# A nanobody against a LytTR-type domain

The target was a bacterial HTH LytTR-type domain-containing protein, possibly represented here by a single domain. The site combined hydrophobic and polar side chains on its strands with residues of the adjoining loops.

Target sequence: MNIFEYTFRMLEVHTKEGVYYQQAKISECLEKMRPYGFAMPHKSFVVNLDQVRGIKGYEITMMDGSVLPLSQKKGKAFREELNLFLAGRL

Starting nanobody: QVQLQESGGGLVQAGGSLRLSCAASGNISGITIMGWYRQAPGKEREFVASITRDGITNYADSVKGRFTISRDNAKNTVYLQMNSLKPEDTAVYYCAVARRYSYSNFGYEDYWGQGTQVTVSS

Predicted structure:
């Protein structure tokens, strides 16, 4: 499971093994990772769509139970990307 | 709650140096990233530098090669060594820290200092 979090111009890579850092912009992260099924639900997060359990209001629940924010501005696009991803798996 | 105490600002001539310090106290467990921002009158607050607990740094392009960020994890203190100062570095400098609530949660609680004035005369 991979989640990228961005704060104070530091990109955090969240894995099951721990948190690692990269000196990269989140927009560059999204560009590189989008072909691998990643999307941006919030300006501070890029998430693996394969690991999304669901969306409730403005919150995304990940398969491991983690809860991440879904911004109003990005919500429609993210939901559409998730739906296309899920449809492709069937 | 986290309290931030900034020091080291002041008036300096162009080409000079200043060292800013910011000590964090209170509920300091979970502070992961510390940094500095600045805001000049009539401009947006802008990023200056940040540093992780493990010493990974990032700098704004405008300060690279002139400013150095460092931290002392035992003292929960972050420093900004500012060399070759220019009049355009004149701003209020804000200490900032990101504190993580728990291992299983994502997101940070951000804390900001009240700011310290740096004035670089030509």
């Amino acid at each position: 499971m991979n989640i990228f979090e961005y704060t104070f111009r530091m990109l955090e890579v969240h894995t099951k093994e721990g948190v690692y850092y990269q000196q990269a912009k989140i927009s560059e992260c999204l560009e590189k990772m989008r072909p691998y099924g990643f999307a941006m639900p919030h300006k501070s997060f890029v998430v693996n769509l394969d690991q999304v359990r669901g969306i409730k209001g403005y919150e995304i629940t990940m398969m491991d139970g983690s809860v991440l924010p879904l911004s109003q501005k990005k919500g429609k696009a993210f939901r559409e990307e998730l739906n296309l991803f899920l449809a492709g798996r069937l | 709650q986290v309290q931030l105490q900034e020091s080291g600002g002041g008036l300096v001539q162009a080409g000079g140096s200043l060292r800013l310090s910011c000590a964090a106290s209170g509920n300091i467990s979970g502070i992961t990233i510390m940094g500095w921002y600045r805001q000049a009158p009539g401009k947006e607050r802008e990023f200056v530098a940040s540093i992780t607990r493990d010493g990974i740094t990032n700098y704004a392009d405008s300060v690279k090669g002139r400013f150095t960020i460092s931290r002392d994890n035992a003292k929960n203190t972050v420093y900004l060594q500012m060399n070759s100062l220019k009049p355009e570095d004149t701003a209020v400098y804000y200490c900032a820290v990101a504190r993580r609530y728990s291992y299983s949660n994502f997101g940070y609680e951000d804390y900001w200092g009240q700011g310290t004035q740096v004035t670089v005369s030509s």

Numbering runs sequentially along each chain and follows no antibody scheme. All structures and outcomes were computed, and none was checked by experiment.

At the start, framework and CDR residues surrounded target Phe8, CDR2 covered target Met10 and Tyr21, and CDR3 lay across the strands near target Glu5 and Glu12. Each mutant was made from, and compared with, the best design so far, called the working design. All edits were in the nanobody.

## The Met10 patch and the strand face

Thr52→Val, in CDR2, was predicted to bind worse and was dropped. The threonine had rested against target Met10 and Tyr21. Valine swaps a hydroxyl for a methyl and should suit such neighbors, but no reliable pose emerged, leaving the loss unexplained.

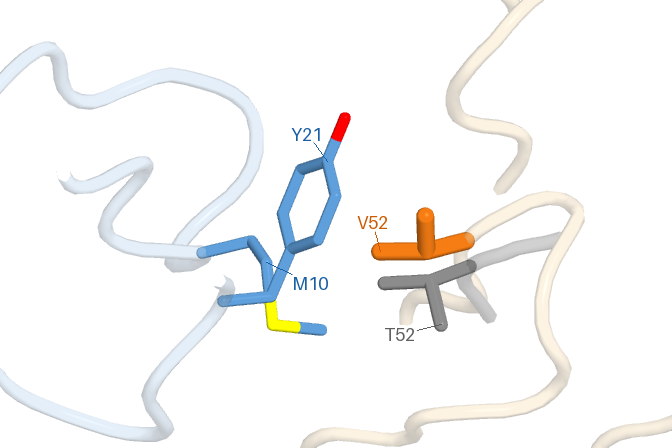
Thr52→Val beside target Met10 and Tyr21, with the old side chain gray, the new one orange and target residues blue. Each close-up shows one of several predicted models, with close polar atoms joined by dashes; some don't hold up in repeat predictions, and the text doesn't count them.

The CDR3 pair Arg100→Ser and Phe106→Val brought a large predicted loss. Arg100 had formed salt bridges with target Glu5 and Glu12, while Phe106 lay against target Ile3, His14, Phe45, Ser66 and Leu68. The mutant could not be placed with confidence; losing the charge, the ring or both may have been responsible.

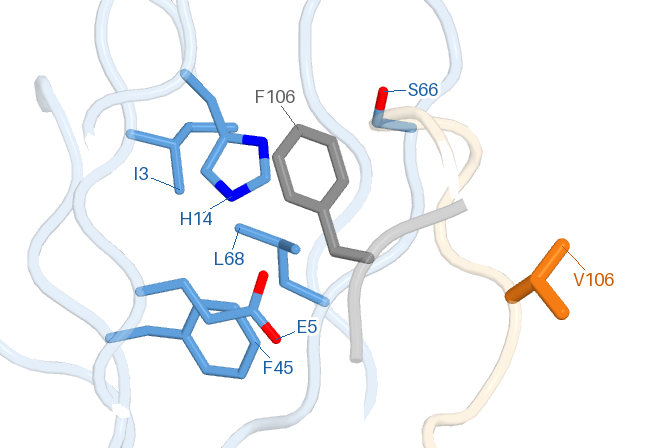
Phe106→Val, overlaid on the earlier pose, with target Ile3, His14, Phe45, Ser66 and Leu68.

Tyr108→Trp, also in CDR3, was expected to hurt badly. The tyrosine had lain over target Glu5, Thr7 and Glu12 and hydrogen-bonded to Glu12. No dependable pose remained, possibly because tryptophan is wider and lacks the hydroxyl. The starting sequence stayed the working design.

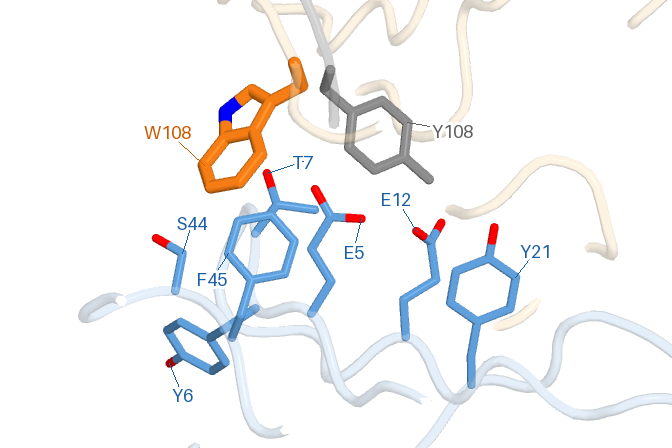
Tyr108→Trp near target Glu5, Thr7 and Glu12.

## The Gln23 edge and CDR3

Thr57→Ser, in CDR2, gave a predicted gain and was carried forward. Both residues hydrogen-bonded to target Gln23 through their backbone, and framework Phe47 now also touched target Phe8. Removing the methyl may have let this edge settle differently, though the contacts did not establish that.

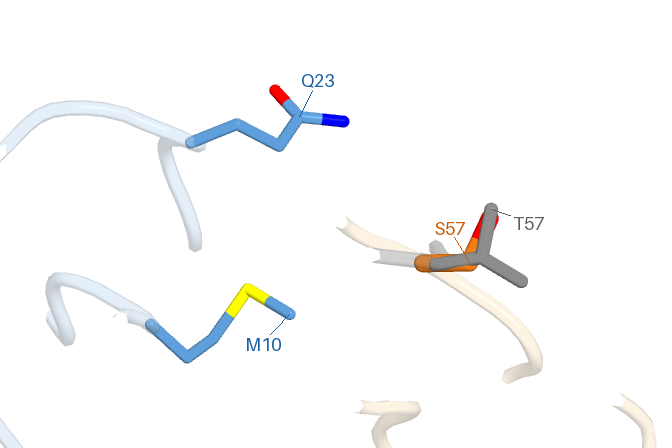
Thr57→Ser with target Met10 and Gln23.

With Phe106→Tyr and Asp110→Asn, both in CDR3, predicted binding was essentially unchanged. Tyrosine kept the neighbors phenylalanine had, asparagine stayed against target Phe8 as aspartate had, and framework Trp112 gained contact with that ring. These shape-preserving edits seemed tolerated together, but were not kept.

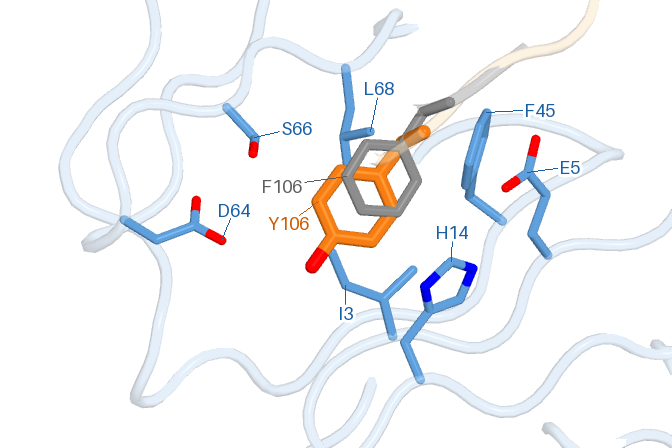
Phe106→Tyr among target Ile3, His14, Phe45, Ser66 and Leu68.

Arg100→Phe was predicted to destabilize the complex severely. It replaced the CDR3 partner of target Glu5 and Glu12 with an uncharged ring, and the pose became uncertain. As a lone edit, it suggested that these carboxylates needed a positive charge, which the earlier serine also lacked.

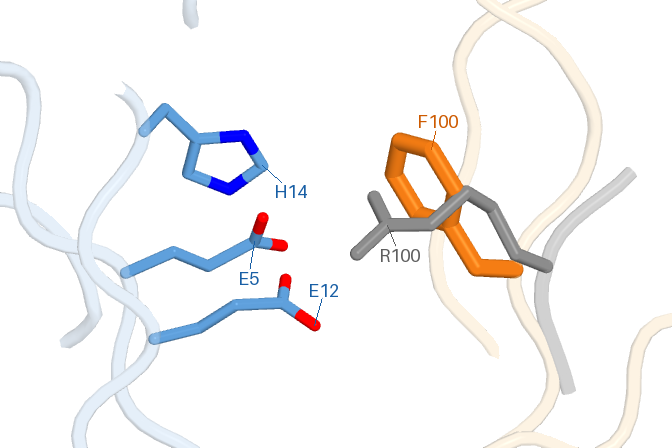
Arg100→Phe, overlaid on the earlier pose, with target Glu5, Glu12 and His14.

## The loop carrying Phe8

The CDR2 mutant with Ser50→Ala and Asn58→Trp was inferior by the score. Ala50 still touched target Phe8 but lost serine's hydrogen bond to its backbone. Trp58 bonded to that backbone and met Phe8 and Met10, giving up asparagine's bond to the target Arg9 backbone and its contact with Gln23.

Elsewhere, nanobody Thr52 left Met10, Ser57 lost its bond to Gln23, and Asp110 left Phe8. The new contacts apparently did not repay this wider disturbance, and neither edit was kept.

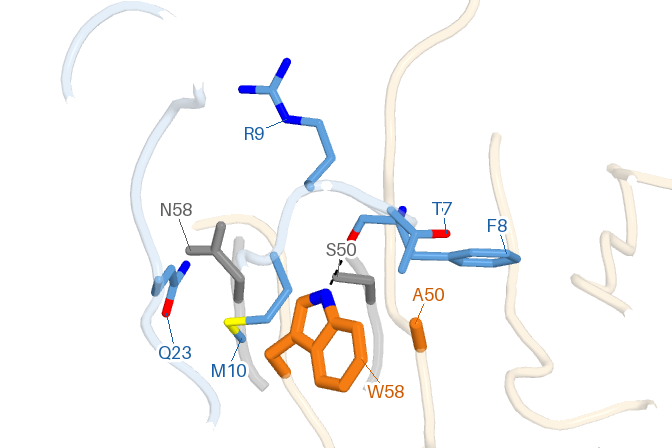
Ser50→Ala and Asn58→Trp beside target Phe8, Arg9, Met10 and Gln23.

A large predicted loss followed Val97→Pro with Ala98→Pro, at the base of CDR3. Val97 had only grazed target Phe8, whereas Ala98 sat against it. No convincing pose was found. Consecutive prolines restrict the backbone and remove its amide hydrogens, so they may have distorted the loop's footing.

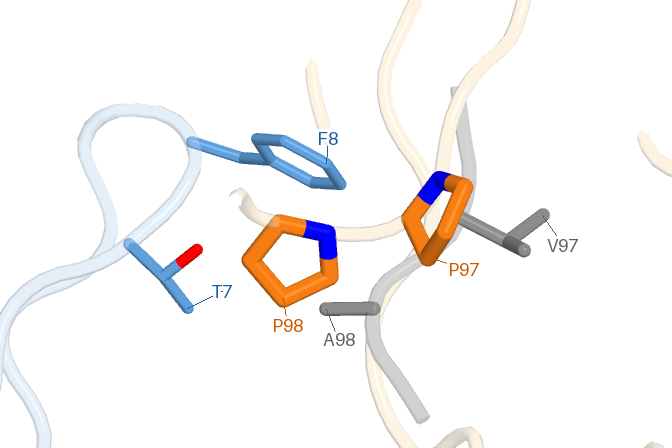
Val97→Pro and Ala98→Pro, overlaid on the earlier pose, near target Thr7 and Phe8.

## CDR3 along the strands

Phe106→Trp with Gly107→Tyr was predicted to bind far worse. Phe106 had occupied the patch around target Phe45, and the Gly107 backbone had hydrogen-bonded to target Glu5. The mutant had no trustworthy pose. A larger ring might have overfilled the patch, or a side chain at 107 might have blocked the backbone's close approach.

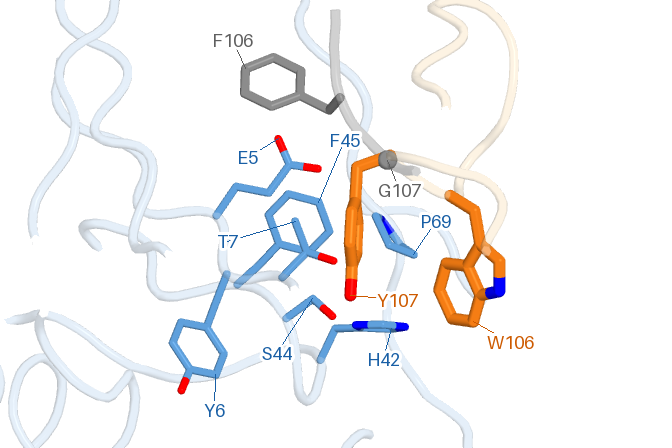
Phe106→Trp and Gly107→Tyr, overlaid on the earlier pose, near target Glu5, Thr7 and Phe45.

Asn105→Lys with Phe106→Tyr was predicted to stabilize the complex, and both edits entered the working design. Asn105 had merely brushed target Glu5 and His14; the longer, positive lysine made a salt bridge with target Asp64. Tyr106 preserved the ring's contacts. The salt bridge was a plausible source of the gain, although lysine was never tried alone.

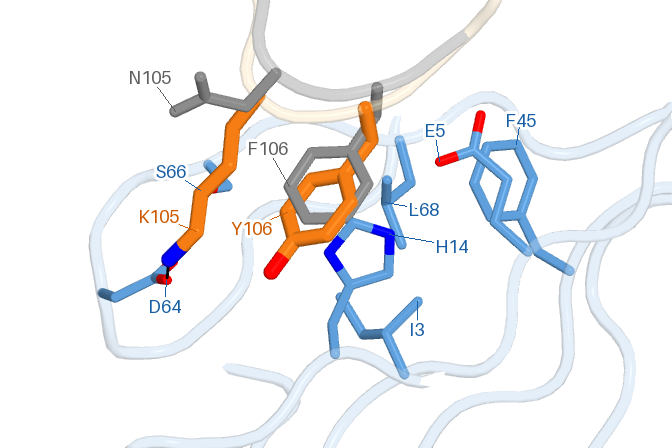
Asn105→Lys and Phe106→Tyr with target residues including His14, Phe45 and Asp64.

The CDR3 combination of Ser102→Pro and Asp110→His proved superior by the score and was also adopted. Position 102 made no steady target contact before or after. His110 stayed against target Phe8 and added a hydrogen bond to target Thr7. Framework Trp112 reached Phe8, while Ile33 of CDR1 lost contact with Thr7. The new bond, a loop stiffened by proline, or both could have contributed.

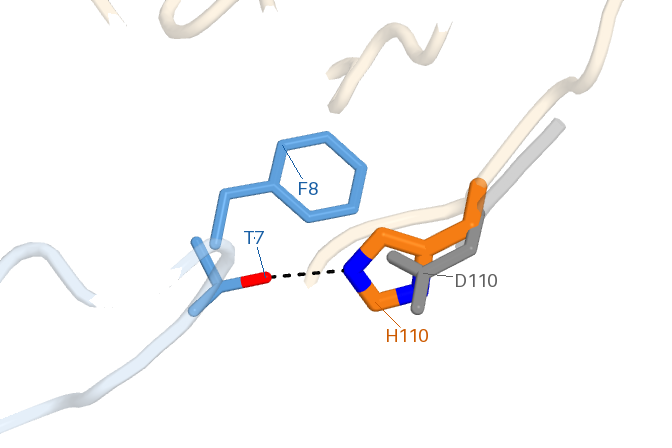
Asp110→His beside target Thr7 and Phe8.

## CDR2 and the residues around Phe8

Thr52→Val, made again in this working design, left predicted binding about level and was not retained. Valine lay against target Met10 and Tyr21 just as threonine did. Given the earlier loss, tolerance of this edit seemed to depend on the rest of the nanobody.

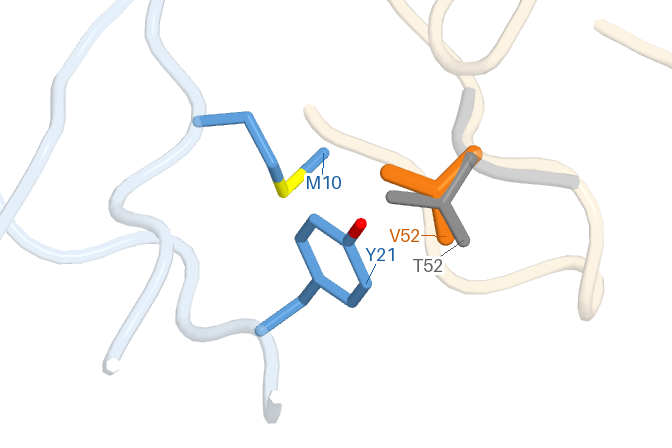
Thr52→Val against target Met10 and Tyr21.

Thr52→Trp with Ala96→Tyr was expected to hurt greatly. Both put bulky rings where small residues had fitted, Thr52 against target Met10 and Tyr21, and CDR3's Ala96 against target Phe8. Crowding at either place could explain why no credible pose resulted.

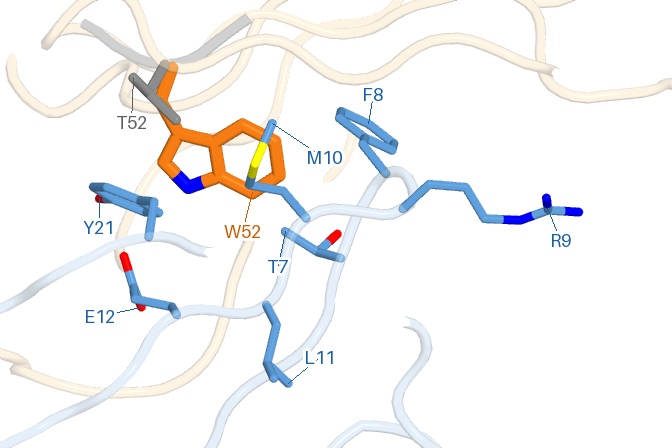
Thr52→Trp, overlaid on the earlier pose, with target Phe8, Met10 and Tyr21.

For Thr52→Glu with Val97→Arg, the predicted loss was also large. Glutamate brought charge to the mostly nonpolar patch of target Met10 and Tyr21, and arginine replaced a CDR3 valine that scarcely reached target Phe8. Either might have been disruptive, but the pose was too uncertain to tell.

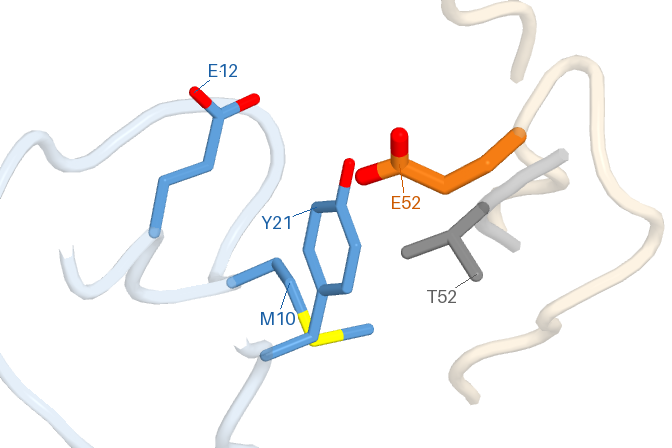
Thr52→Glu near target Met10, Glu12 and Tyr21.

The reversions Ser57→Thr and His110→Asp were together predicted to destabilize the complex strongly. Thr57 lost the backbone bond to target Gln23 and only skimmed that residue and Met10. Asp110 still touched target Phe8 but lacked histidine's bond to Thr7. Both lost bonds may have mattered, though threonine had supported the Gln23 bond in the starting design.

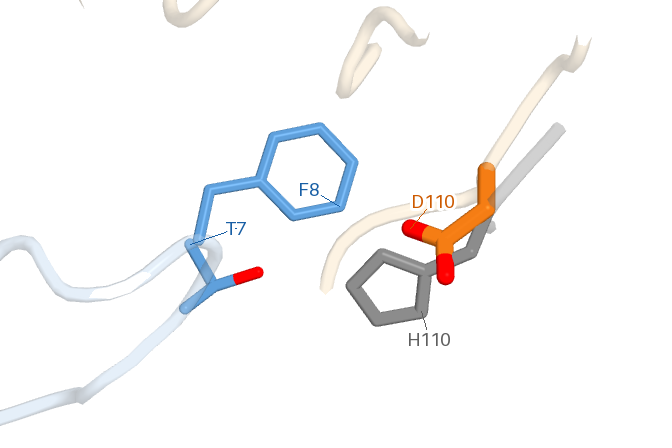
His110→Asp with target Thr7 and Phe8.

Ser50→Phe with Val97→Leu was far inferior by the score. Ser50 in CDR2 had touched target Phe8 and hydrogen-bonded to its backbone, while Val97 in CDR3 lay at the ring's fringe. The mutant yielded no reliable pose. Phenylalanine, like alanine earlier, lacked the hydroxyl and may also have crowded the loop, but leucine's share was unknown.

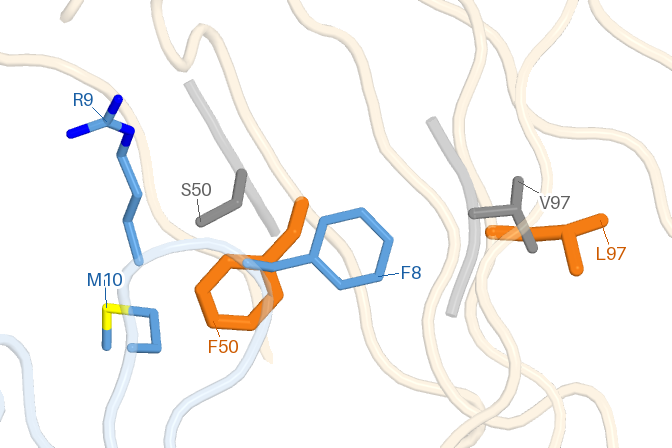
Ser50→Phe and Val97→Leu, overlaid on the earlier pose, near target Phe8, Arg9 and Met10.

## The whole interface

The best design carried Thr57→Ser, Ser102→Pro, Asn105→Lys, Phe106→Tyr and Asp110→His. It was predicted to bind far better than the start, with moderate confidence in the modelled interface.

Final nanobody: QVQLQESGGGLVQAGGSLRLSCAASGNISGITIMGWYRQAPGKEREFVASITRDGISNYADSVKGRFTISRDNAKNTVYLQMNSLKPEDTAVYYCAVARRYPYSKYGYEHYWGQGTQVTVSS

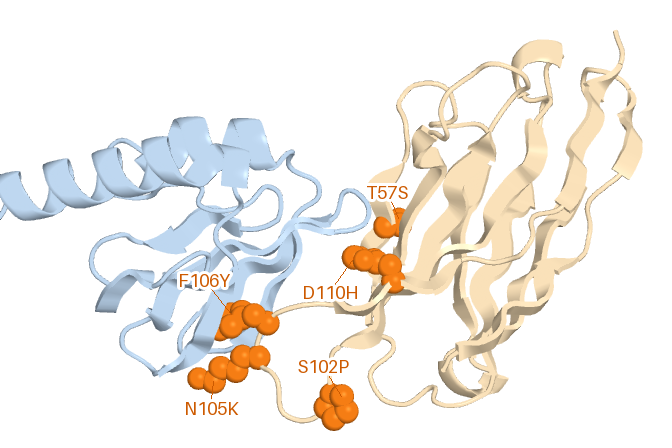
The final complex, with the target pale blue, the nanobody pale orange and side chains differing from the start as orange spheres.

The predictions favored enclosing target Phe8 with nanobody Ile33, Tyr37, Phe47, His110 and Trp112, while positions 50, 96 and 98 stayed small. Compact polar residues, Ser50 and Asn58, suited the backbone of that target loop. Serine was preferred at 57, and threonine at 52 was the safest cover for target Met10 and Tyr21.

Along the strands, the predictions favored positive charges facing target carboxylates: Arg100 at Glu5 and Glu12, and probably Lys105 at Asp64. They also favored phenylalanine or tyrosine at 106, glycine at 107, tyrosine at 108 and a hydrogen bond from His110 to target Thr7.

Removing the charge at 100 and placing tryptophan at 108 were the clearest things to avoid. Added bulk at 50, 52, 58, 96 or 107, tryptophan or valine at 106, charge at 52 or 97, and prolines at 97 and 98 also accompanied predicted losses, though only in paired edits.